# A nanobody against a DUF4258 domain protein

An aspartate sits in a loop near the start of this target, a DUF4258 domain-containing protein from Planctomycetia, offering a carboxylate beside a sheet that mixes hydrophobic and charged side chains. A 124-residue nanobody was edited against this site. All structures and outcomes described here were computed from models of the interface, and none was measured.

Target sequence: MRHRFLWDDEPDIGNVDHIAEHGLTTDDVESAFEDIQKHTTSRSSGRPAIWGVTDDGRMIFVAYEVIDKDENLIYVHTAFEKESD

Starting nanobody: QVKLEESGGGLVQAGGSLRLSCAASERISDNYLMAWFRQAPGAEREFVAVIIMRGSATYYADSVKGRFTISRDNAKVTVYLQMNNLKREDTAVYFCAVIRLGSGVGDVSNVTYWGQGTQVTVSS

Computed backbone of the complex, before any changes:
Amino acid sequence: MRHRFLWDDEPDIGNVDHIAEHGLTTDDVESAFEDIQKHTTSRSSGRPAIWGVTDDGRMIFVAYEVIDKDENLIYVHTAFEKESD
Amino acid sequence: QVKLEESGGGLVQAGGSLRLSCAASERISDNYLMAWFRQAPGAEREFVAVIIMRGSATYYADSVKGRFTISRDNAKVTVYLQMNNLKREDTAVYFCAVIRLGSGVGDVSNVTYWGQGTQVTVSS
């Protein structure tokens, strides 16, 4: 089942602005969910998380929470690109 | 322990409006979800609407989408449900709920605190 996303574009407090502070768009995050490399958990919060690849080839970490399991609806808390080595 | 008190229920004609309130005994943390559920006679409680307390994101059951609006006050001690264009199938006891982070609204067992409920009856 494809993921559904609850995006909040309220300035400053919404998750759209929050991921934008990390240089990511909603399209980046949604595309990474179509190319998941690993399911994991966030160390700081225990939230479910993924490592996924965006359409333009960036590896990103996305921590989210489940809003409605039956609808596969999630709220993205944070997302950021993998550190370069 | 958080206590939730619903108010604003009553009898209304089809097509009418009601506004429900849910007052919490203390400020609700940004890490919770606040939701409304309802239960018609002989049915299980069903999800109606949820608001994410960290921001302003909301989500609705398909049966109420476009007619109901969930909101909260700035102090995060009261959550509201504005119900417009009410239909007979909206008749139910409406419950306010606090859902812990990461649990989702898909199963009533995820609810941490329930209110006592307020009756909404839509006639004709």

Residues are numbered sequentially along each chain, without an antibody numbering scheme. In the starting model, the binder's CDR2 hydrogen-bonded to that aspartate, Asp8, and lay against the target's Leu6, Ile67, Leu73 and Tyr75. CDR3 paired with the backbone of the target strand at Val66 and Ile67. Each mutant was made from the best design so far, called the parent, and compared with it.

## 1. Arg54 to Glu, Val108 to Pro

With Arg54 changed to Glu and Val108 to Pro, predicted affinity fell sharply. The mutant could not be placed reliably on the target. Arg54, in CDR2, had only grazed the target's Ile13 and His77, and Val108, in CDR3, had made no lasting contact. Proline may have distorted CDR3, but the edits were not tested separately.

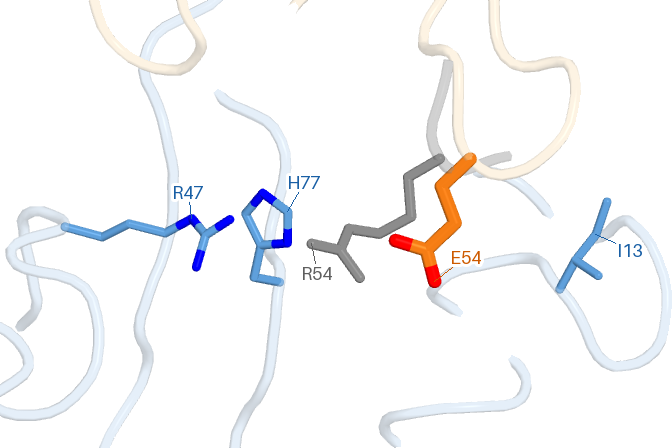
Arg54 to Glu, laid onto the parent's pose near target Ile13, Arg47 and His77, with the old side chain gray, the new one orange and target residues blue. In every panel, a dashed line is a polar contact in that particular model; the description keeps to bonds found in a majority of the models.

## 2. Asn31 to Arg, Arg54 to Tyr

Changing Asn31 to Arg and Arg54 to Tyr brought a large fall in predicted affinity. No dependable pose emerged. Asn31, in CDR1, had brushed the target's Arg47, and Arg54 was similarly peripheral. Losing such faint contacts does not explain the result.

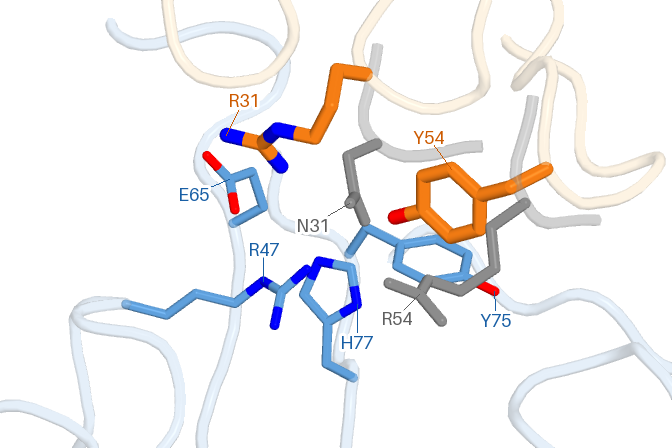
Arg54 to Tyr and Asn31 to Arg, with target Arg47, Glu65, Tyr75 and His77.

## 3. Leu101 to Phe, Gly106 to Thr

The CDR3 edits Leu101 to Phe and Gly106 to Thr raised predicted affinity. Leu101 had rested on the target's Arg47, whereas Phe101 just reached Glu65, and the binder's Leu33 lost its contact with Ile67. Gly106 had held nothing steadily, but Thr106 formed a backbone hydrogen bond with the target's Ile67 and packed against Asp68. Threonine favors extended backbones, so better strand pairing is a plausible cause, though neither edit was isolated. This mutant became the parent.

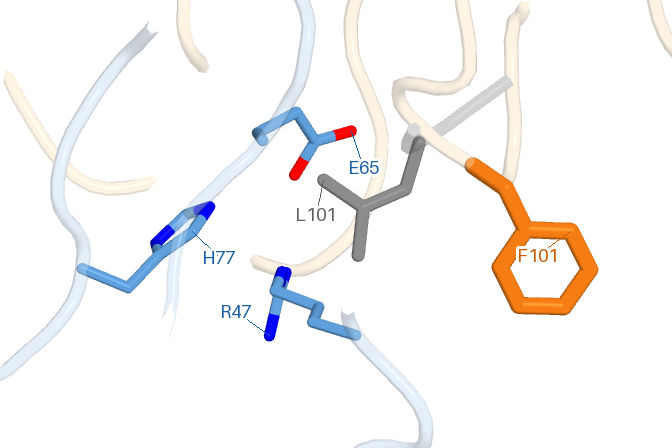
Leu101 to Phe, with target Arg47, Glu65 and His77.

## 4. Leu33 to Phe, Tyr59 to Phe

Predicted affinity fell when Leu33 and Tyr59 both became Phe. In CDR1, Phe33 extended leucine's contact with the target's Glu65 to Ile67, Tyr75 and His77. In CDR2, Phe59 kept the ring's packing but lacked the hydroxyl that had bonded to the target's Asp68. The binder's Ser56 and Thr106 gained hydrogen bonds, while its Asp62 came close to the like-charged Glu71 of the target. The lost hydroxyl and that repulsion may have outweighed the added contacts.

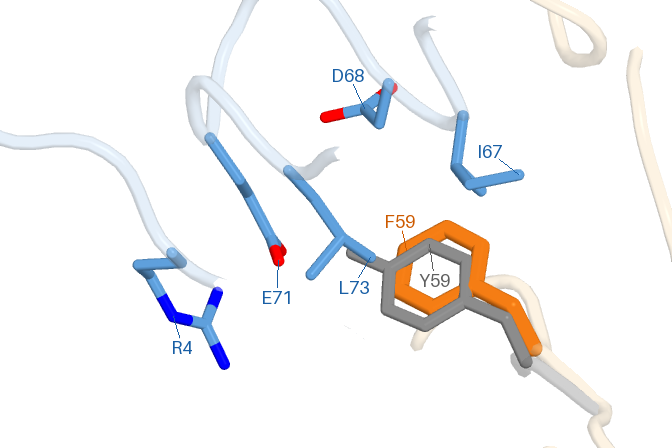
Tyr59 to Phe, with target Ile67, Asp68, Glu71 and Leu73.

## 5. Asn31 to Trp, Ile52 to Trp, Ser56 to Lys

Replacing Asn31 and Ile52 with Trp and Ser56 with Lys lowered predicted affinity steeply. The model no longer settled on a trustworthy complex. In this parent, Asn31 had hydrogen-bonded to the target's Arg47, Ile52 had leaned on Tyr75, and Ser56 had bonded to Asp8 through backbone and hydroxyl. Lysine complements aspartate in charge but cannot copy serine's short reach, and the tryptophans may have crowded the interface.

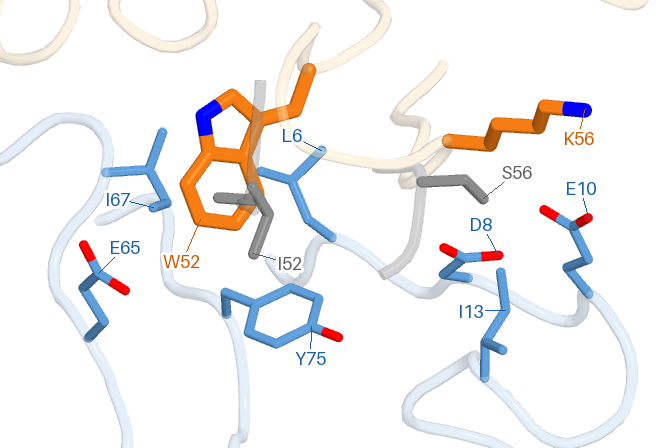
Ser56 to Lys and Ile52 to Trp, with target Leu6, Asp8, Glu10, Ile67 and Tyr75.

## 6. Ala57 to Ser, Gly102 to Pro, Ser103 to Glu

Ala57 to Ser, Gly102 to Pro and Ser103 to Glu together caused a large drop in predicted affinity. Ser57 traded alanine's packing on the target's Asp8 for a side-chain hydrogen bond. Pro102 still paired with the target's Val66, but its backbone bond to Glu65 gave way to packing, consistent with proline's missing amide hydrogen. Glu103 stayed as marginal as serine, and the binder's Arg54 gained a hold on the target's His18. These modest shifts do not readily account for so large a loss.

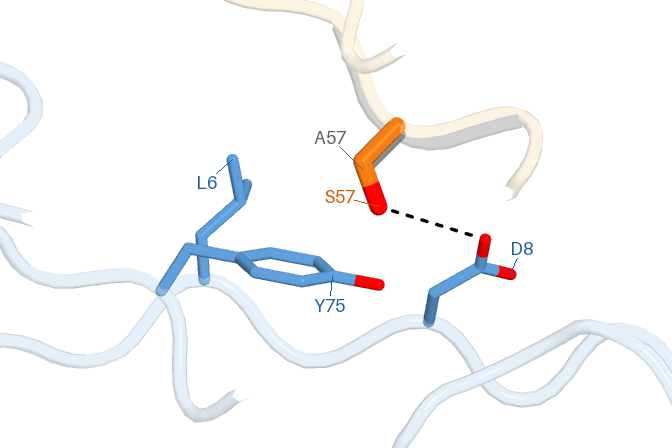
Ala57 to Ser, with target Leu6, Asp8 and Tyr75.

## 7. Arg54 to Glu, Gly104 to Asp, Thr112 to Asp

When Arg54 became Glu and both Gly104 and Thr112 became Asp, predicted affinity rose. Glu54 hydrogen-bonded to the target's His77, which arginine had only skimmed. Asp104 gave up glycine's backbone pairing with the target's Val66, but packed against Lys69 and bonded to its backbone, despite lying near the like-charged Asp68. Position 112 remained out of steady contact, and the binder's Leu33 loosened from Glu65.

The new polar contacts could explain the gain. Glu54 had also appeared in the first mutant, so it was evidently not harmful in every setting. All three edits passed into the new parent.

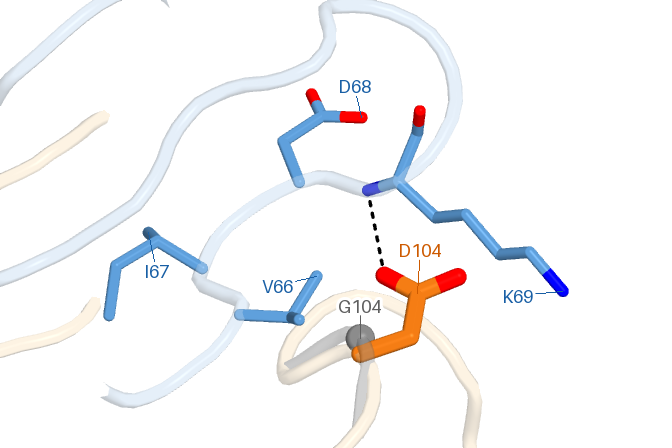
Gly104 to Asp, with target Val66, Ile67, Asp68 and Lys69.

## 8. Tyr59 to Asn, Phe101 to Gln, Val105 to Ala

The mutant carrying Tyr59 to Asn, Phe101 to Gln and Val105 to Ala fell far below the parent in predicted affinity. Asn59 still touched the target's Ile67 and Leu73 but no longer engaged Asp68. Gln101 replaced faint contacts with a hydrogen bond to the backbone of the target's Ser45. Ala105 held on to Ile67, but both it and the binder's Gly102 lost their pairing with Val66, suggesting that CDR3 had partly peeled off the strand.

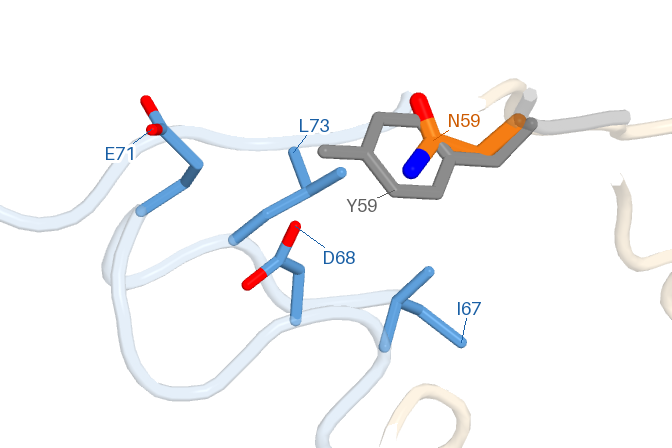
Tyr59 to Asn, with target Ile67, Asp68, Glu71 and Leu73.

## 9. Ser56 to Ala, Asp104 to Gly

Editing Ser56 to Ala and returning Asp104 to Gly cut predicted affinity heavily. Ala56 lost serine's hydrogen bonds to the target's Asp8 and lay against Ile13 instead. Gly104 retained only a trace of contact with Lys69. The binder's Glu54 also released His77, and its Ala57 stopped packing on Leu6 and Asp8. New packing by Ile52, Tyr59 and Phe101 apparently could not make up for weakened polar contacts in both loops.

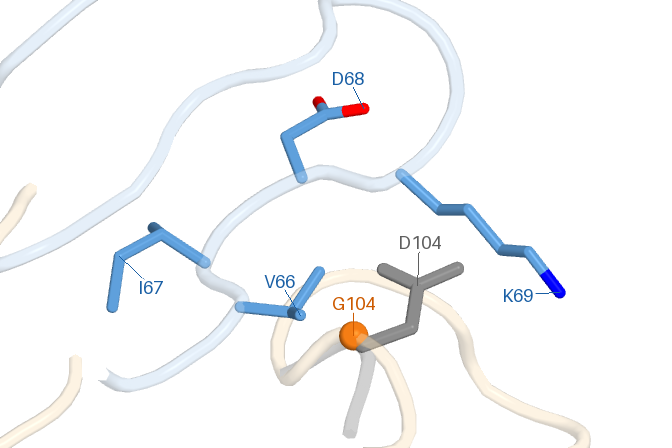
Asp104 to Gly, with target Val66, Ile67, Asp68 and Lys69.

## 10. Gly55 to Pro, Ser103 to Pro, Asp104 to Glu

Predicted affinity dropped sharply with Pro in place of Gly55 and Ser103 and Glu in place of Asp104. No convincing binding mode remained. Gly55 had lightly touched the target's Asp8 and Ile13, and Ser103 its Val66. Each adjoined a hydrogen-bonding residue that a rigid proline could displace, while the longer Glu104 may not have fitted Lys69 as aspartate did.

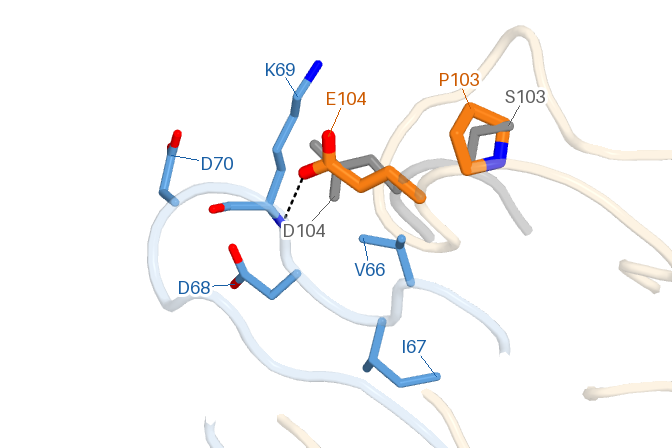
Asp104 to Glu and Ser103 to Pro, with the target's Val66 to Asp70 segment.

## 11. Gly102 to Ile, Asp104 to Asn

Gly102 to Ile, combined with Asp104 to Asn, produced a steep fall in predicted affinity. Asn104 preserved aspartate's contacts with the target's Lys69 and removed the repulsion from Asp68. Ile102, however, lost glycine's backbone bond to the target's Val66 and merely brushed Arg47, Pro48 and Glu65. The contacts point toward a branched side chain hindering the pairing, although the lost charge near Lys69 may also have mattered.

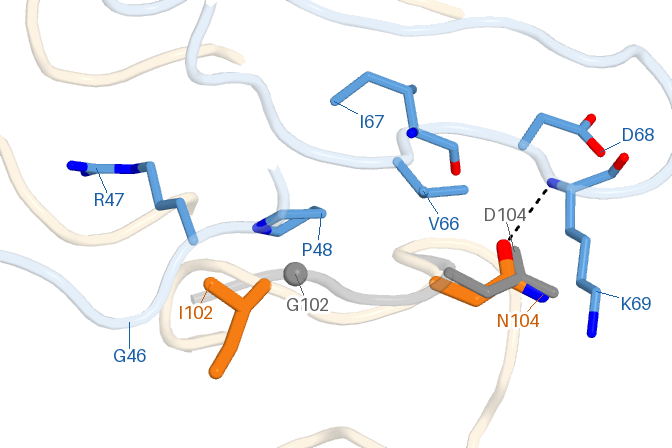
Asp104 to Asn and Gly102 to Ile, with target Arg47, Pro48, Val66, Asp68 and Lys69.

## 12. Leu33 to His, Gly55 to Asp, Val105 to Ile

After Leu33 to His, Gly55 to Asp and Val105 to Ile, predicted affinity was far lower. The binder's position became uncertain. Leu33 had been only loosely engaged, but Val105 had paired with the target's Val66 and Ile67, where extra bulk might interfere. Asp55 would also bring a negative charge near the target's Asp8. Any of the edits could have contributed.

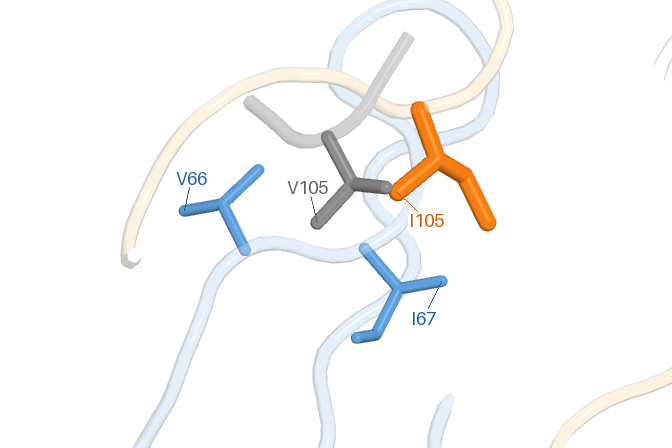
Val105 to Ile, with target Val66 and Ile67.

## 13. Ala57 to His, Thr106 to Asn

Exchanging Ala57 for His and Thr106 for Asn sent predicted affinity far down. The mutant had no reliable pose. Alanine's methyl group had nestled among the target's Leu6, Asp8 and Tyr75, a space probably too tight for an imidazole ring. Asn106 also replaced the branched side chain that had rested on the target's Asp68.

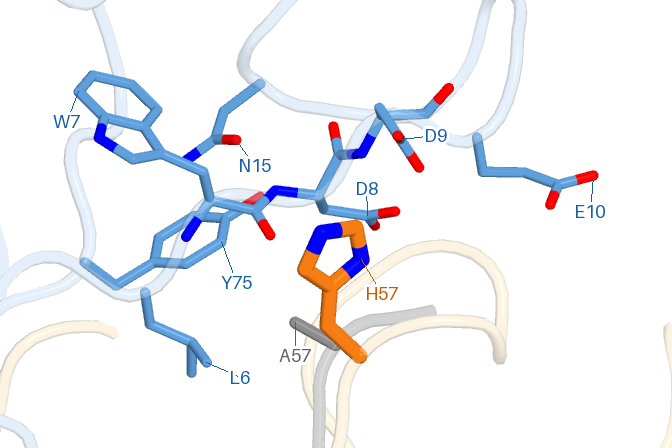
Ala57 to His, laid onto the parent's pose among target Leu6, Asp8 and Tyr75.

## 14. Asn31 to Trp, Ile52 to Asp, Tyr59 to Asp

A large fall in predicted affinity followed Asn31 to Trp, Ile52 to Asp and Tyr59 to Asp. No credible complex was found. Asn31 had been peripheral in this parent, but Ile52 had covered the target's Tyr75, and Tyr59 had spanned Ile67, Asp68 and Leu73. Carboxylates would be costly to bury on those hydrophobic residues, and the target's Asp68 would probably repel Asp59.

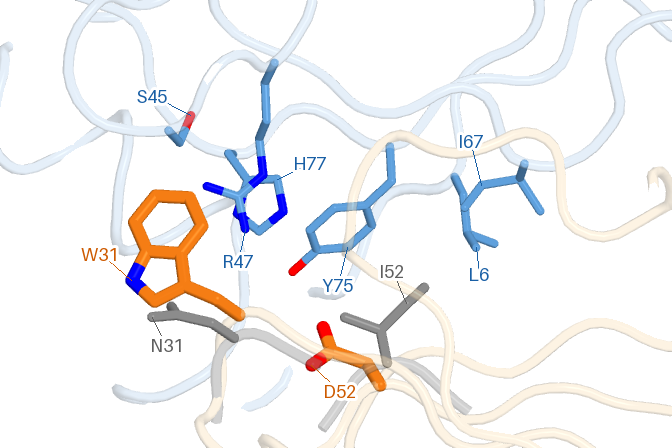
Asn31 to Trp and Ile52 to Asp, laid onto the parent's pose near target Leu6, Arg47, Ile67 and Tyr75.

## 15. Asn31 to Arg, Leu33 to Asn

The CDR1 edits Asn31 to Arg and Leu33 to Asn lowered predicted affinity. Both replaced faint contacts with hydrogen bonds, Arg31 to the backbone of the target's Ser45 and Asn33 to its Glu65. The binder's Glu54 even gained a salt bridge with the target's Arg47. Yet Gly102 and Val105 in CDR3 lost their backbone pairing with Val66, which may have been worth more than the new bonds.

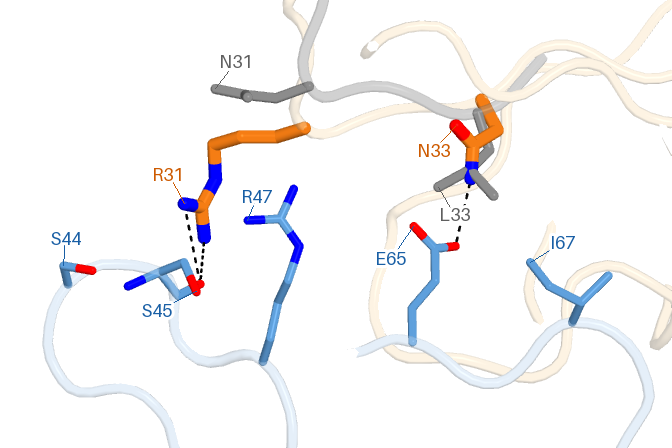
Asn31 to Arg and Leu33 to Asn, with target Ser45, Arg47, Glu65 and Ile67.

## 16. Ser56 to Arg, Tyr59 to Leu, Phe101 to Thr

With Ser56 changed to Arg, Tyr59 to Leu and Phe101 to Thr, predicted affinity fell a long way. The pose could not be established. Phe101 had contributed little direct contact, but the other edits removed the hydroxyls that had bonded to the target's Asp8 and Asp68. As with lysine earlier, a positive charge at position 56 did not rescue the mutant.

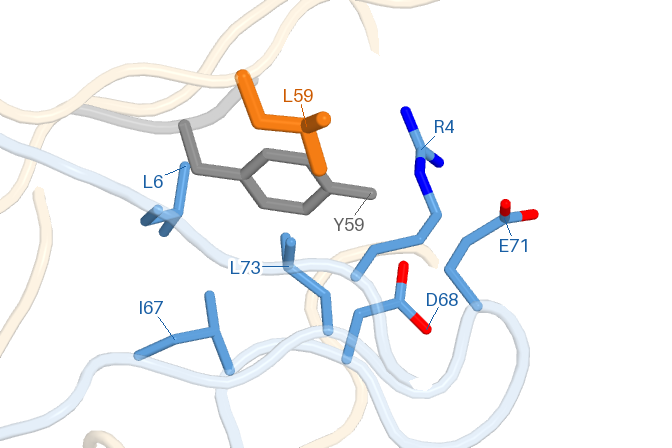
Tyr59 to Leu, with target Leu6, Ile67, Asp68 and Leu73.

## What the target wants from a binder

The best design was the seventh mutant, carrying Arg54 to Glu, Leu101 to Phe, Gly104 to Asp, Gly106 to Thr and Thr112 to Asp. Its predicted affinity was far above that of the start, although its modelled interface was only moderately confident.

Final nanobody: QVKLEESGGGLVQAGGSLRLSCAASERISDNYLMAWFRQAPGAEREFVAVIIMEGSATYYADSVKGRFTISRDNAKVTVYLQMNNLKREDTAVYFCAVIRFGSDVTDVSNVDYWGQGTQVTVSS

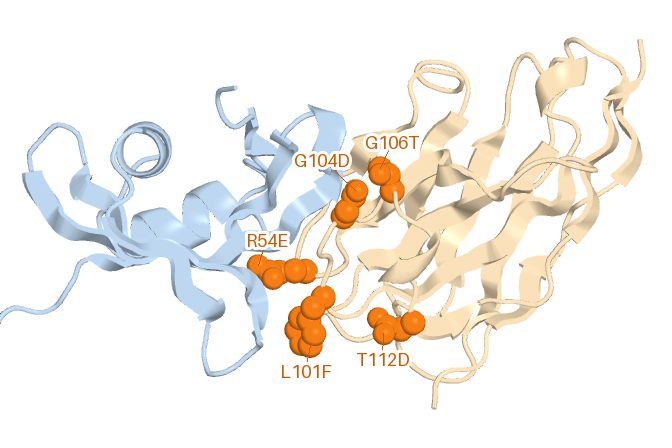
The whole final complex, with the target pale blue, the binder pale orange and the side chains that differ from the start as orange spheres.

Because edits always came in groups, preferences at single positions remain inferences. In CDR2, the predictions favored a short hydroxyl side chain at 56 for the target's Asp8, a small residue at 57 against Leu6 and Tyr75, and a moderately sized hydrophobe at 52 on Tyr75. Tyr59 supplied both a ring for the target's Ile67 and Leu73 and a hydroxyl for Asp68, while Glu54 suited His77.

In CDR3, they favored backbone pairing with the target's Val66 and Ile67 through Gly102 and Val105, flanked by Asp104 at Lys69 and Thr106 on Asp68. Phe101 and Asp112 were carried along without a clear role at the interface.

The predictions argued against prolines in these loops, bulk at 52, 56, 57 or 102, carboxylates on the hydrophobic patch, and extra CDR1 contacts gained at the expense of strand pairing.